# Designing a nanobody against ribonuclease P protein component 1

The target is ribonuclease P protein component 1 from an unclassified Candidatus Bathyarchaeota archaeon.

Target sequence: MRCLNTVLQDILVGKKAVIVKSRNPSYLNLSGTIIDETKETIMIDDGVKRRMIIKRGTTFHITLHDGTVLEIDGNMLVGRPEDRIKRRLRRRW

Starting nanobody, numbered sequentially along the chain: QVQLQESGGGLVQPGGSLRLSCAASGSIASLDFVGWYRQPPGKQREWVATIYGGGNRFYADSVKGRFAISRDNAKNTVYLQMNDLKPEDTAVYYCNARKGSSSSWGQGTQVTVSS

This is the structural model for those sequences.
């Protein structure tokens, strides 16, 4: 059984992400599955290799399981997943 | 891997309009997304707009309300309608598409906004 923190991280893990803004130009258009998340990073697997993406200065498009796409400022994702979950849900609409 | 070719760039006055086309060598209906990026002179490539397979469309803040992305699946073409153009919109515009792990970039089309 996972603890509450790992359950909140699993809400993001498995979702597809696309990077639309980044301090590193090589990451523009990077797309893949979120396979892990830490306080400061998201790990994306694009089917070829996995990359650790720093949240600050990155803008993501995240596709939810129902097909909804959210635009999320990575600065808003910094910190513990449970502390930020309400802010992300409000930005969906 | 799908091949992409941009067209429709050119010289236009401030306040003018252009429509860019991104023609794909195969079906765009099955692509995960198609996006437009631009590289202004002496600057890094930046995101402009994306249309996803489900029809969701997103725009960079600098172009919202002036640019519109659309697609025509029958012609396998994605468009970027650019209105109220400004000198800062001057750039080489690239389209990009992804399906699964496969990603393609076009070669770019020049847009110059100058009086």
């Amino acid at each position: 059984m996972r603890c509450l923190n790992t359950v909140l991280q699993d809400i993001l893990v498995g979702k597809k992400a696309v990077i639309v803004k980044s301090r590193n130009p090589s990451y523009l258009n990077l797309s893949g599955t979120i396979i892990d998340e830490t306080k400061e990073t998201i790990m994306i697997d694009d089917g070829v290799k996995r990359r650790m993406i720093i949240k600050r200065g990155t803008t993501f498009h995240i596709t939810l399981h129902d097909g909804t796409v959210l635009e999320i400022d990575g600065n808003m994702l910094v910190g513990r997943p449970e502390d930020r979950i309400k802010r992300r849900l409000r930005r969906r609409w | 891997q799908v091949q992409l070719q941009e067209s429709g760039g050119g010289l236009v006055q401030p306040g003018g309009s252009l429509r860019l086309s991104c023609a794909a060598s195969g079906s765009i209906a099955s692509l995960d997304f198609v996006g437009w990026y631009r590289q202004p002179p002496g600057k890094q490539r930046e995101w402009v707009a994306t249309i996803y397979g489900g029809g969701n469309r997103f725009y960079a803040d600098s172009v919202k309300g002036r640019f519109a992305i659309s697609r025509d699946n029958a012609k396998n073409t994605v468009y970027l309608q650019m209105n109220d153009l400004k000198p800062e919109d001057t750039a080489v515009y690239y389209c990009n598409a992804r399906k699964g792990s496969s990603s393609s970039w076009g070669q770019g089309t020049q847009v110059t906004v100058s009086s």

All structures and binding effects described here are predicted, and none has been measured.

## Candidate 1

Q: In the binder's CDR2 loop, Arg57 has no steady contact with the target, while Phe58 rests against target His61, Val69 and Glu71. What happens with Arg57 to Ile and Phe58 to Leu?

A: Computed binding goes up, and this design becomes the template, the best so far and the base for further swaps. Leu58 keeps all three partners, and Ile57 stays out of contact. Binder Asn56 now reaches target Val69, while binder Tyr37 loses some contact with target Asn29. The smaller leucine may fit this patch more comfortably, but the two swaps cannot be credited separately.

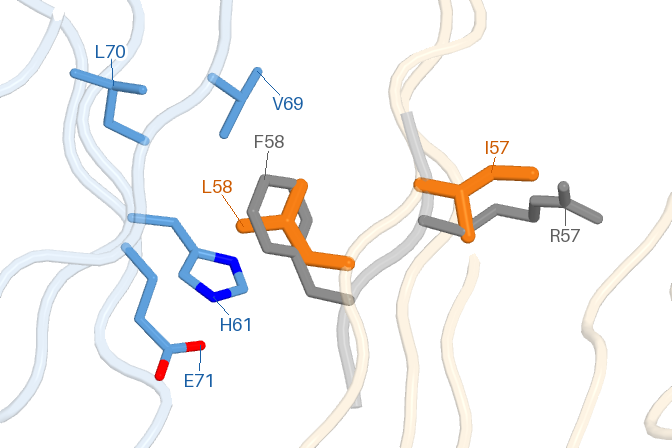
Phe58 to Leu and Arg57 to Ile near target His61, Val69 and Glu71, with old side chains in gray, new ones in orange and target residues in blue. The close-ups each come from a single predicted structure, whose polar contacts are dashed; a bond that most other predictions lack is treated as absent in the text.

## Candidate 2

Q: Binder Phe33, in CDR1, lies against target Val18, Asn29 and Ser31, and Leu58 covers target His61, Val69 and Glu71. How does the template respond to Phe33 to Tyr with Leu58 to Ala?

A: Computed binding goes down sharply, and the template stays. The binder can no longer be placed reliably, so there are no new contacts to read. Alanine may be too short to cover leucine's patch, though this pair alone cannot assign the blame.

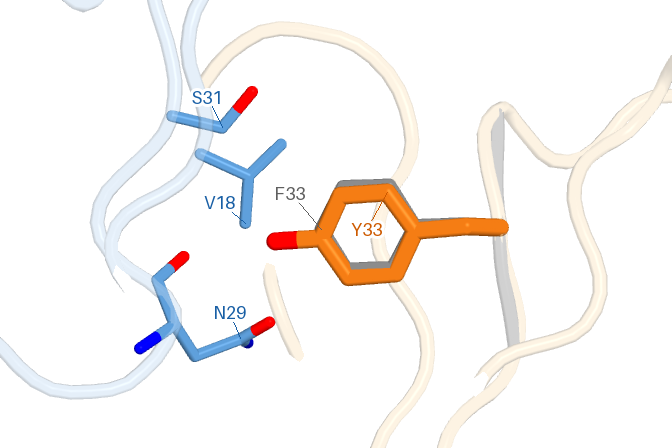
Phe33 to Tyr, overlaid on the template's pose, with target Val18, Asn29 and Ser31.

## Candidate 3

Q: Binder Tyr52, in CDR2, hydrogen-bonds to target His61 and also touches Val18 and Val69. Binder Leu58 shares His61 and Val69 with it. What follows from Tyr52 to Trp and Leu58 to Ile?

A: The result is a large drop in computed binding, with no dependable model of the complex. Tryptophan is bulkier and lacks the hydroxyl, and isoleucine branches closer to the backbone than leucine does. Either could upset the fit around target His61.

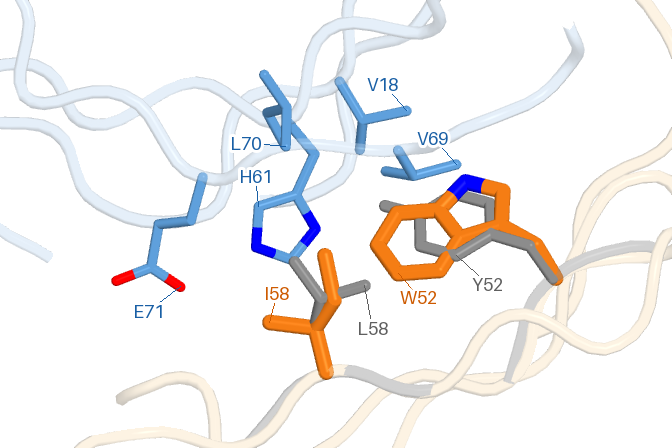
Tyr52 to Trp and Leu58 to Ile, overlaid on the template's pose, with target Val18, His61, Val69 and Glu71.

## Candidate 4

Q: Binder Arg98, in CDR3, touches target Ser31 and hydrogen-bonds to the backbone of Asn29. What if Arg98 to Met is combined with Tyr52 to Gln, at the binder's hydrogen bond to target His61?

A: Computed binding falls steeply, and the binder's position becomes uncertain. Glutamine can form hydrogen bonds but has no ring, while methionine cannot donate one as arginine does. Two parts of the interface may be weakened at once.

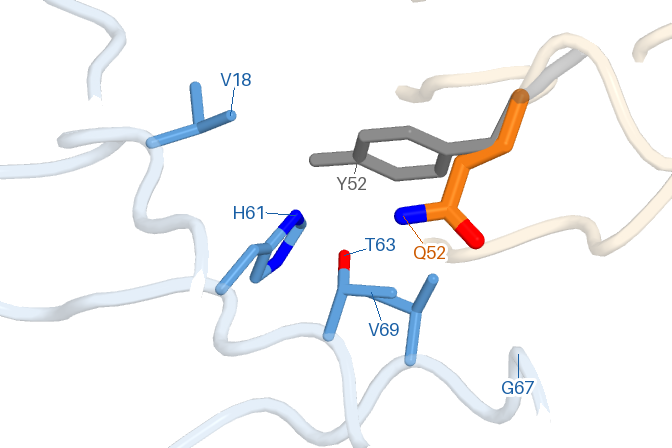
Tyr52 to Gln, overlaid on the template's pose, with target Val18, His61 and Val69.

## Candidate 5

Q: Binder Asn56, in CDR2, touches target Val69 and hydrogen-bonds to the backbone of Gly67 and Val69. Binder Phe33 meets target Val18, Asn29 and Ser31. What do Phe33 to Glu and Asn56 to Arg do?

A: Together they send computed binding far down, leaving no trustworthy arrangement. Glutamate brings a charge to an uncharged patch, and arginine is probably too long to reproduce asparagine's backbone bonds. Either could be responsible.

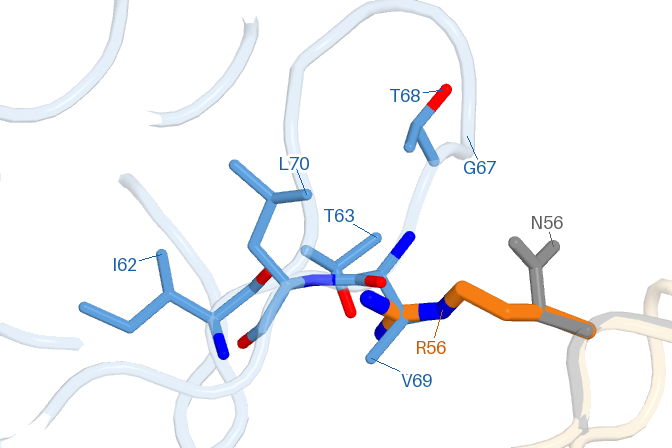
Asn56 to Arg, overlaid on the template's pose, with target Gly67, Thr68 and Val69.

## Candidate 6

Q: The ring of binder Phe33 sits against target Val18, Asn29 and Ser31. What is the effect of Phe33 to Tyr alone?

A: Computed binding goes up, and Tyr33 joins the template. It still touches target Val18 and Ser31 and now hydrogen-bonds to Asn29. Binder Tyr37 regains contact with Asn29 and shifts its hydrogen bond from that residue's backbone to its side chain. Binder Tyr52 loses touch with target Val18, and binder Asn96 loses some contact with Asn29.

The hydroxyl probably helps by giving a partly polar patch a bonding partner while the ring stays in place. This also points to Leu58 to Ala as the likely problem in candidate 2.

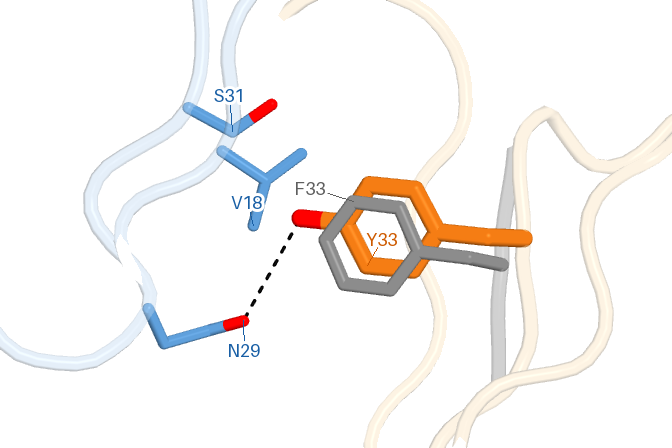
Phe33 to Tyr with target Val18, Asn29 and Ser31.

## Candidate 7

Q: Binder Leu58 lies across target His61, Val69 and Glu71, two of which are polar. How does Leu58 to Gln fare?

A: Computed binding goes down a long way, and the prediction settles on no clear complex. Glutamine is close to leucine in size, so polarity is the likelier cause. Target Val69 and the nonpolar parts of its neighbours seem to favor a hydrophobic partner.

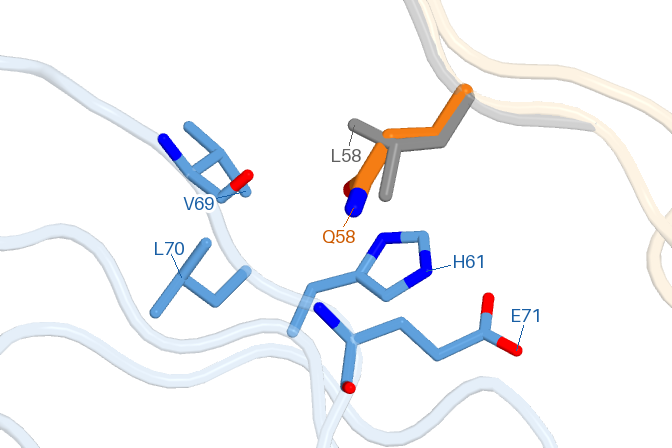
Leu58 to Gln, overlaid on the template's pose, with target His61, Val69 and Glu71.

## Candidate 8

Q: Binder Tyr52 and Leu58 both touch target His61 and Val69, and the tyrosine also hydrogen-bonds to His61. What comes of Tyr52 to Phe with Leu58 to Val?

A: A steep loss of computed binding follows, and the binder cannot be positioned with any certainty. Phenylalanine lacks the hydroxyl for the hydrogen bond, and valine has less reach than leucine. The pair does not reveal which matters more.

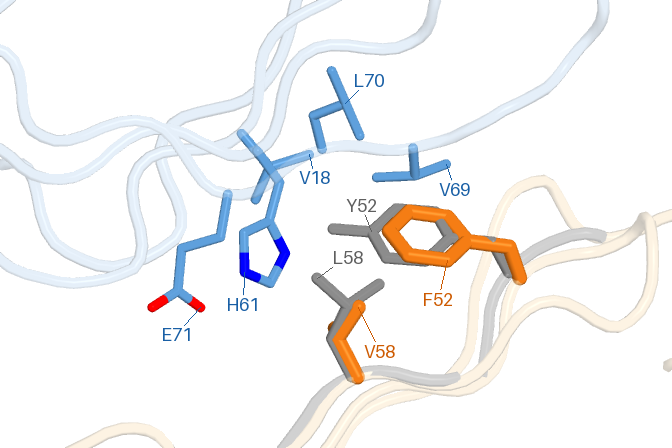
Tyr52 to Phe and Leu58 to Val, overlaid on the template's pose, with target His61, Val69 and Glu71.

## Candidate 9

Q: In the current template's CDR3, Arg98 touches target Ser31 without a hydrogen bond, and Ser103 only grazes target Asn29. What happens with Arg98 to Gln and Ser103 to Ala?

A: Computed binding goes up, so both swaps enter the template. Gln98 keeps the contact with target Ser31 and adds a hydrogen bond to Asn29, which Ala103 still only brushes. Binder Tyr33 settles against Asn29, binder Tyr37 moves its hydrogen bond back to that residue's backbone, and binder Arg45 loses contact with target Leu28.

A neutral amide can both donate and accept hydrogen bonds, which plausibly suits target Asn29. A contribution from Ala103 cannot be excluded.

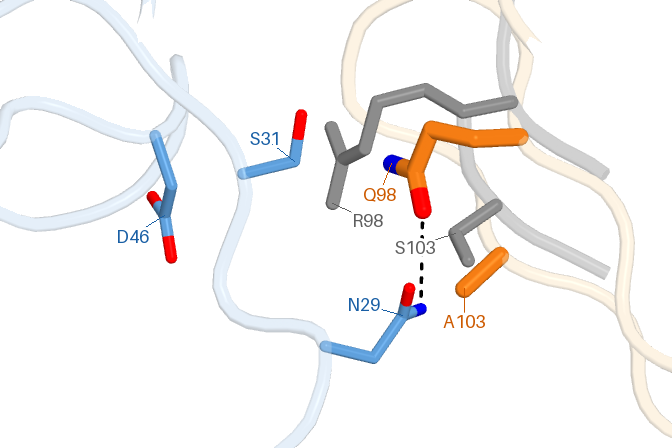
Arg98 to Gln and Ser103 to Ala with target Asn29, Ser31 and Asp46.

## Candidate 10

Q: Binder Leu58 still spans target His61, Val69 and Glu71. What does Leu58 to Gly do to this template?

A: Down goes computed binding, by a wide margin, and no reliable contacts can be read. Glycine removes the side chain and loosens the backbone. Together with the alanine and glutamine results, this suggests that the position needs both bulk and hydrophobic character.

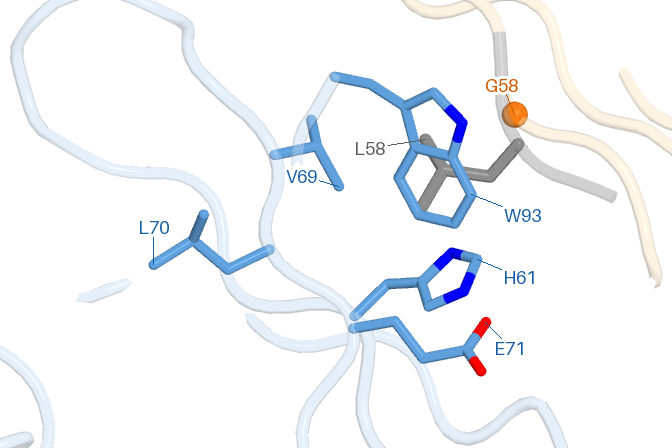
Leu58 to Gly with target His61, Val69 and Glu71.

## Candidate 11

Q: Binder Tyr52 rests against target His61 and Val69, with a hydrogen bond to His61. What is the effect of Tyr52 to Phe alone?

A: Computed binding goes down sharply, and the modelled complex becomes unreliable. Only a hydroxyl has been removed, so its bond to target His61 is probably a key anchor. This swap could account for candidate 8 by itself, which leaves the effect of Val58 unknown.

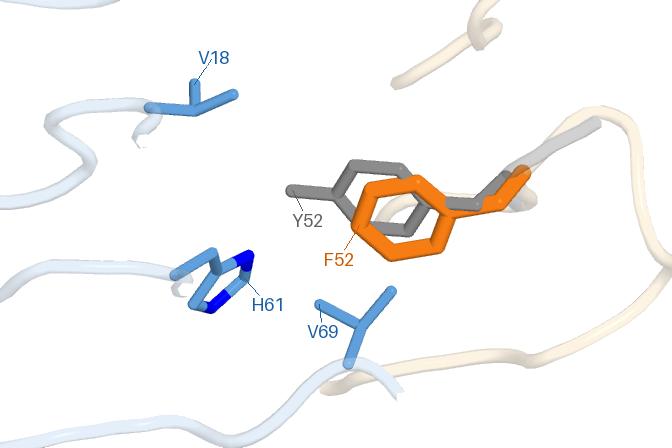
Tyr52 to Phe, overlaid on the template's pose, with target Val18, His61 and Val69.

## Candidate 12

Q: Binder Ala29, in CDR1, makes no steady target contact. Binder Asn56 touches target Val69 and hydrogen-bonds to its backbone. How do Ala29 to Ser and Asn56 to Thr fare?

A: They bring a large fall in computed binding, with no convincing placement. Threonine is shorter and branched, so it may miss the backbone that asparagine reaches. An indirect effect of binder Ser29 on the shape of CDR1 is also possible.

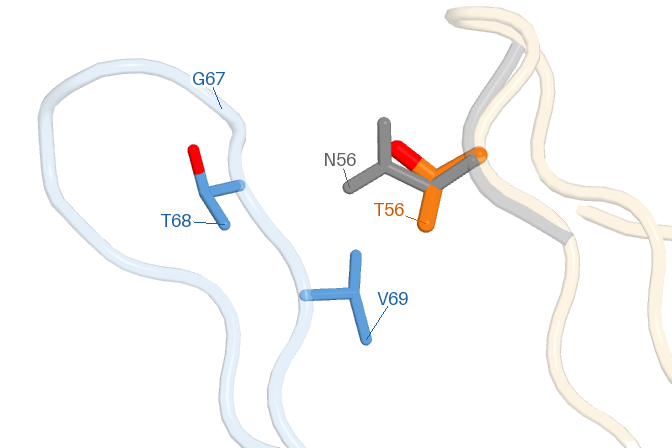
Asn56 to Thr, overlaid on the template's pose, with target Gly67, Thr68 and Val69.

## Candidate 13

Q: Binder Tyr59, in CDR2, has only a glancing contact with target Glu71, while Tyr52 bonds to target His61 and touches Val69. What follows from Tyr52 to Met and Tyr59 to His?

A: Computed binding drops heavily, and where the binder sits is unclear. Methionine offers hydrophobic bulk but, like phenylalanine, no hydroxyl for target His61. That is a likely explanation, although His59 is not tested separately.

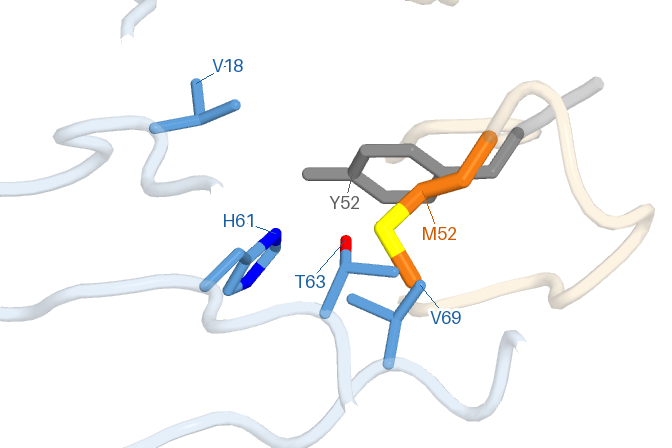
Tyr52 to Met, overlaid on the template's pose, with target Val18, His61 and Val69.

## Candidate 14

Q: Binder Tyr33 covers target Val18, Asn29 and Ser31 and hydrogen-bonds to Asn29, much as Tyr52 covers and bonds to target His61. What happens with Tyr33 to Pro and Tyr52 to Asp?

A: Computed binding goes far down, and no credible complex emerges. Both aromatic rings and their hydroxyls are gone. Proline may also distort the backbone, while aspartate is probably too short to stand in for tyrosine.

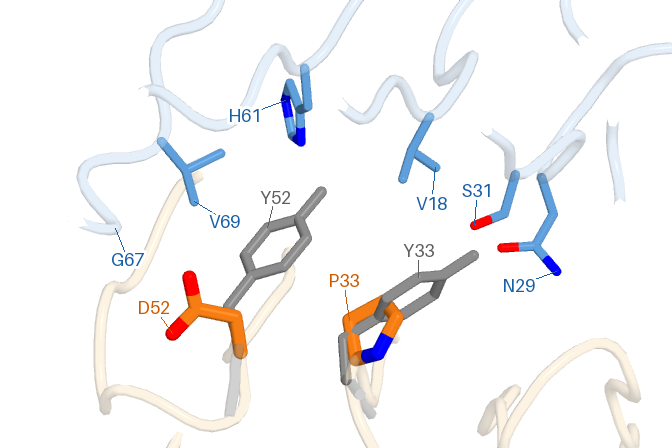
Tyr33 to Pro and Tyr52 to Asp, overlaid on the template's pose, with target Val18, Asn29, Ser31, His61 and Val69.

## Candidate 15

Q: Binder Gln98 hydrogen-bonds to target Asn29 and touches Ser31. How does the template respond to Gln98 to Ser?

A: Computed binding goes down, and Gln98 is kept. Ser98 loses the bond to target Asn29 and only skims Ser31. Binder Tyr33 gains hydrogen bonds to target Ser31 and the backbone of Asn29, but these evidently do not compensate. Serine seems too short, which supports a useful role for glutamine in candidate 9.

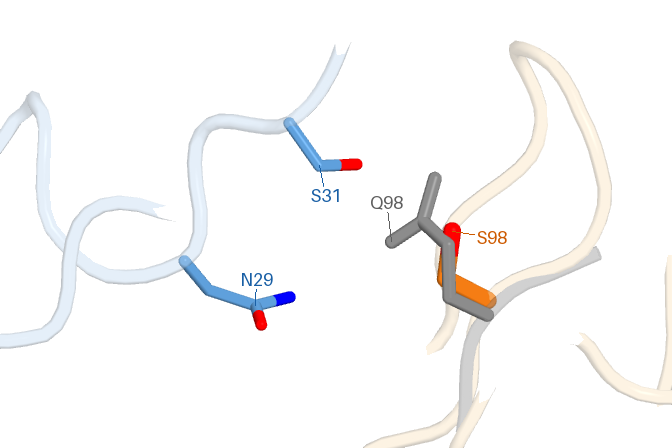
Gln98 to Ser with target Asn29 and Ser31.

## Candidate 16

Q: Binder Asn56 touches target Val69 and bonds to its backbone, while Ser101, in CDR3, just brushes target Asp46, Gly47 and Val48. What comes of Asn56 to Ser with Ser101 to Tyr?

A: The loss in computed binding is large, and the binder's placement is again doubtful. Serine may fall short of the target backbone, or tyrosine may crowd the loop around target Gly47. Neither swap is isolated.

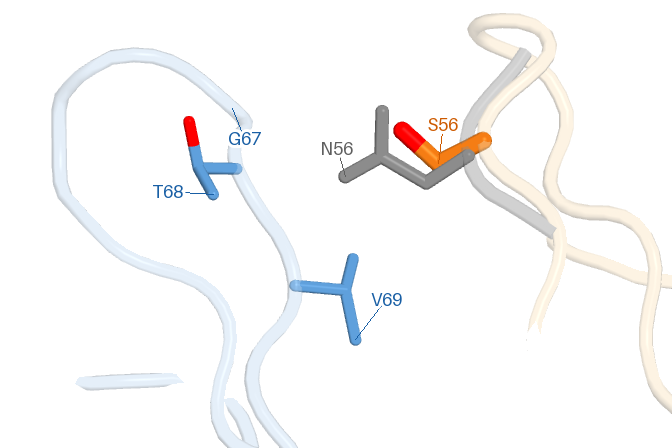
Asn56 to Ser, overlaid on the template's pose, with target Gly67, Thr68 and Val69.

## The best design

Candidate 9 is the best overall, carrying Phe33 to Tyr, Arg57 to Ile, Phe58 to Leu, Arg98 to Gln and Ser103 to Ala. Its computed binding is far above that of the starting nanobody, and its interface is predicted with confidence.

Final sequence: QVQLQESGGGLVQPGGSLRLSCAASGSIASLDYVGWYRQPPGKQREWVATIYGGGNILYADSVKGRFAISRDNAKNTVYLQMNDLKPEDTAVYYCNAQKGSSASWGQGTQVTVSS

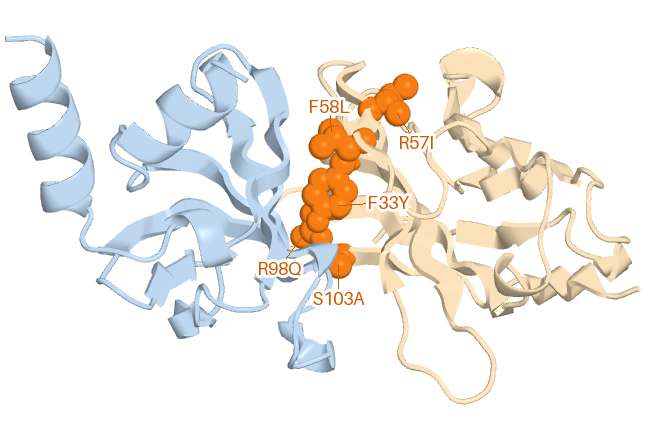
The whole final complex, with the target in pale blue, the binder in pale orange and the side chains that differ from the start as orange spheres.

## What this target wants from a binder

Around target His61 and Val69, the predictions favor tyrosine at binder position 52, apparently for its hydroxyl, and a sizeable hydrophobic side chain at 58, with leucine in the best design. They also favor keeping binder Asn56 for its bond to the target backbone, although it is only ever replaced alongside another swap.

Around target Asn29 and Ser31, they favor neutral side chains long enough to form hydrogen bonds: tyrosine at binder position 33 and glutamine at 98. Binder Tyr37, Asn96 and Trp105 also gather around Asn29, while binder Trp47 meets target Val20 and His61, and binder Gln44 meets target Pro25. These supporting positions are untested, as is binder Asp61, which sits near the like charge of target Glu71.

The predictions argue against removing the hydroxyl at binder position 52, placing a tiny or polar residue at 58, or shortening 98 to serine. Designs with glutamate or proline at 33 also have much lower computed binding, though each carries a second swap that could be the cause.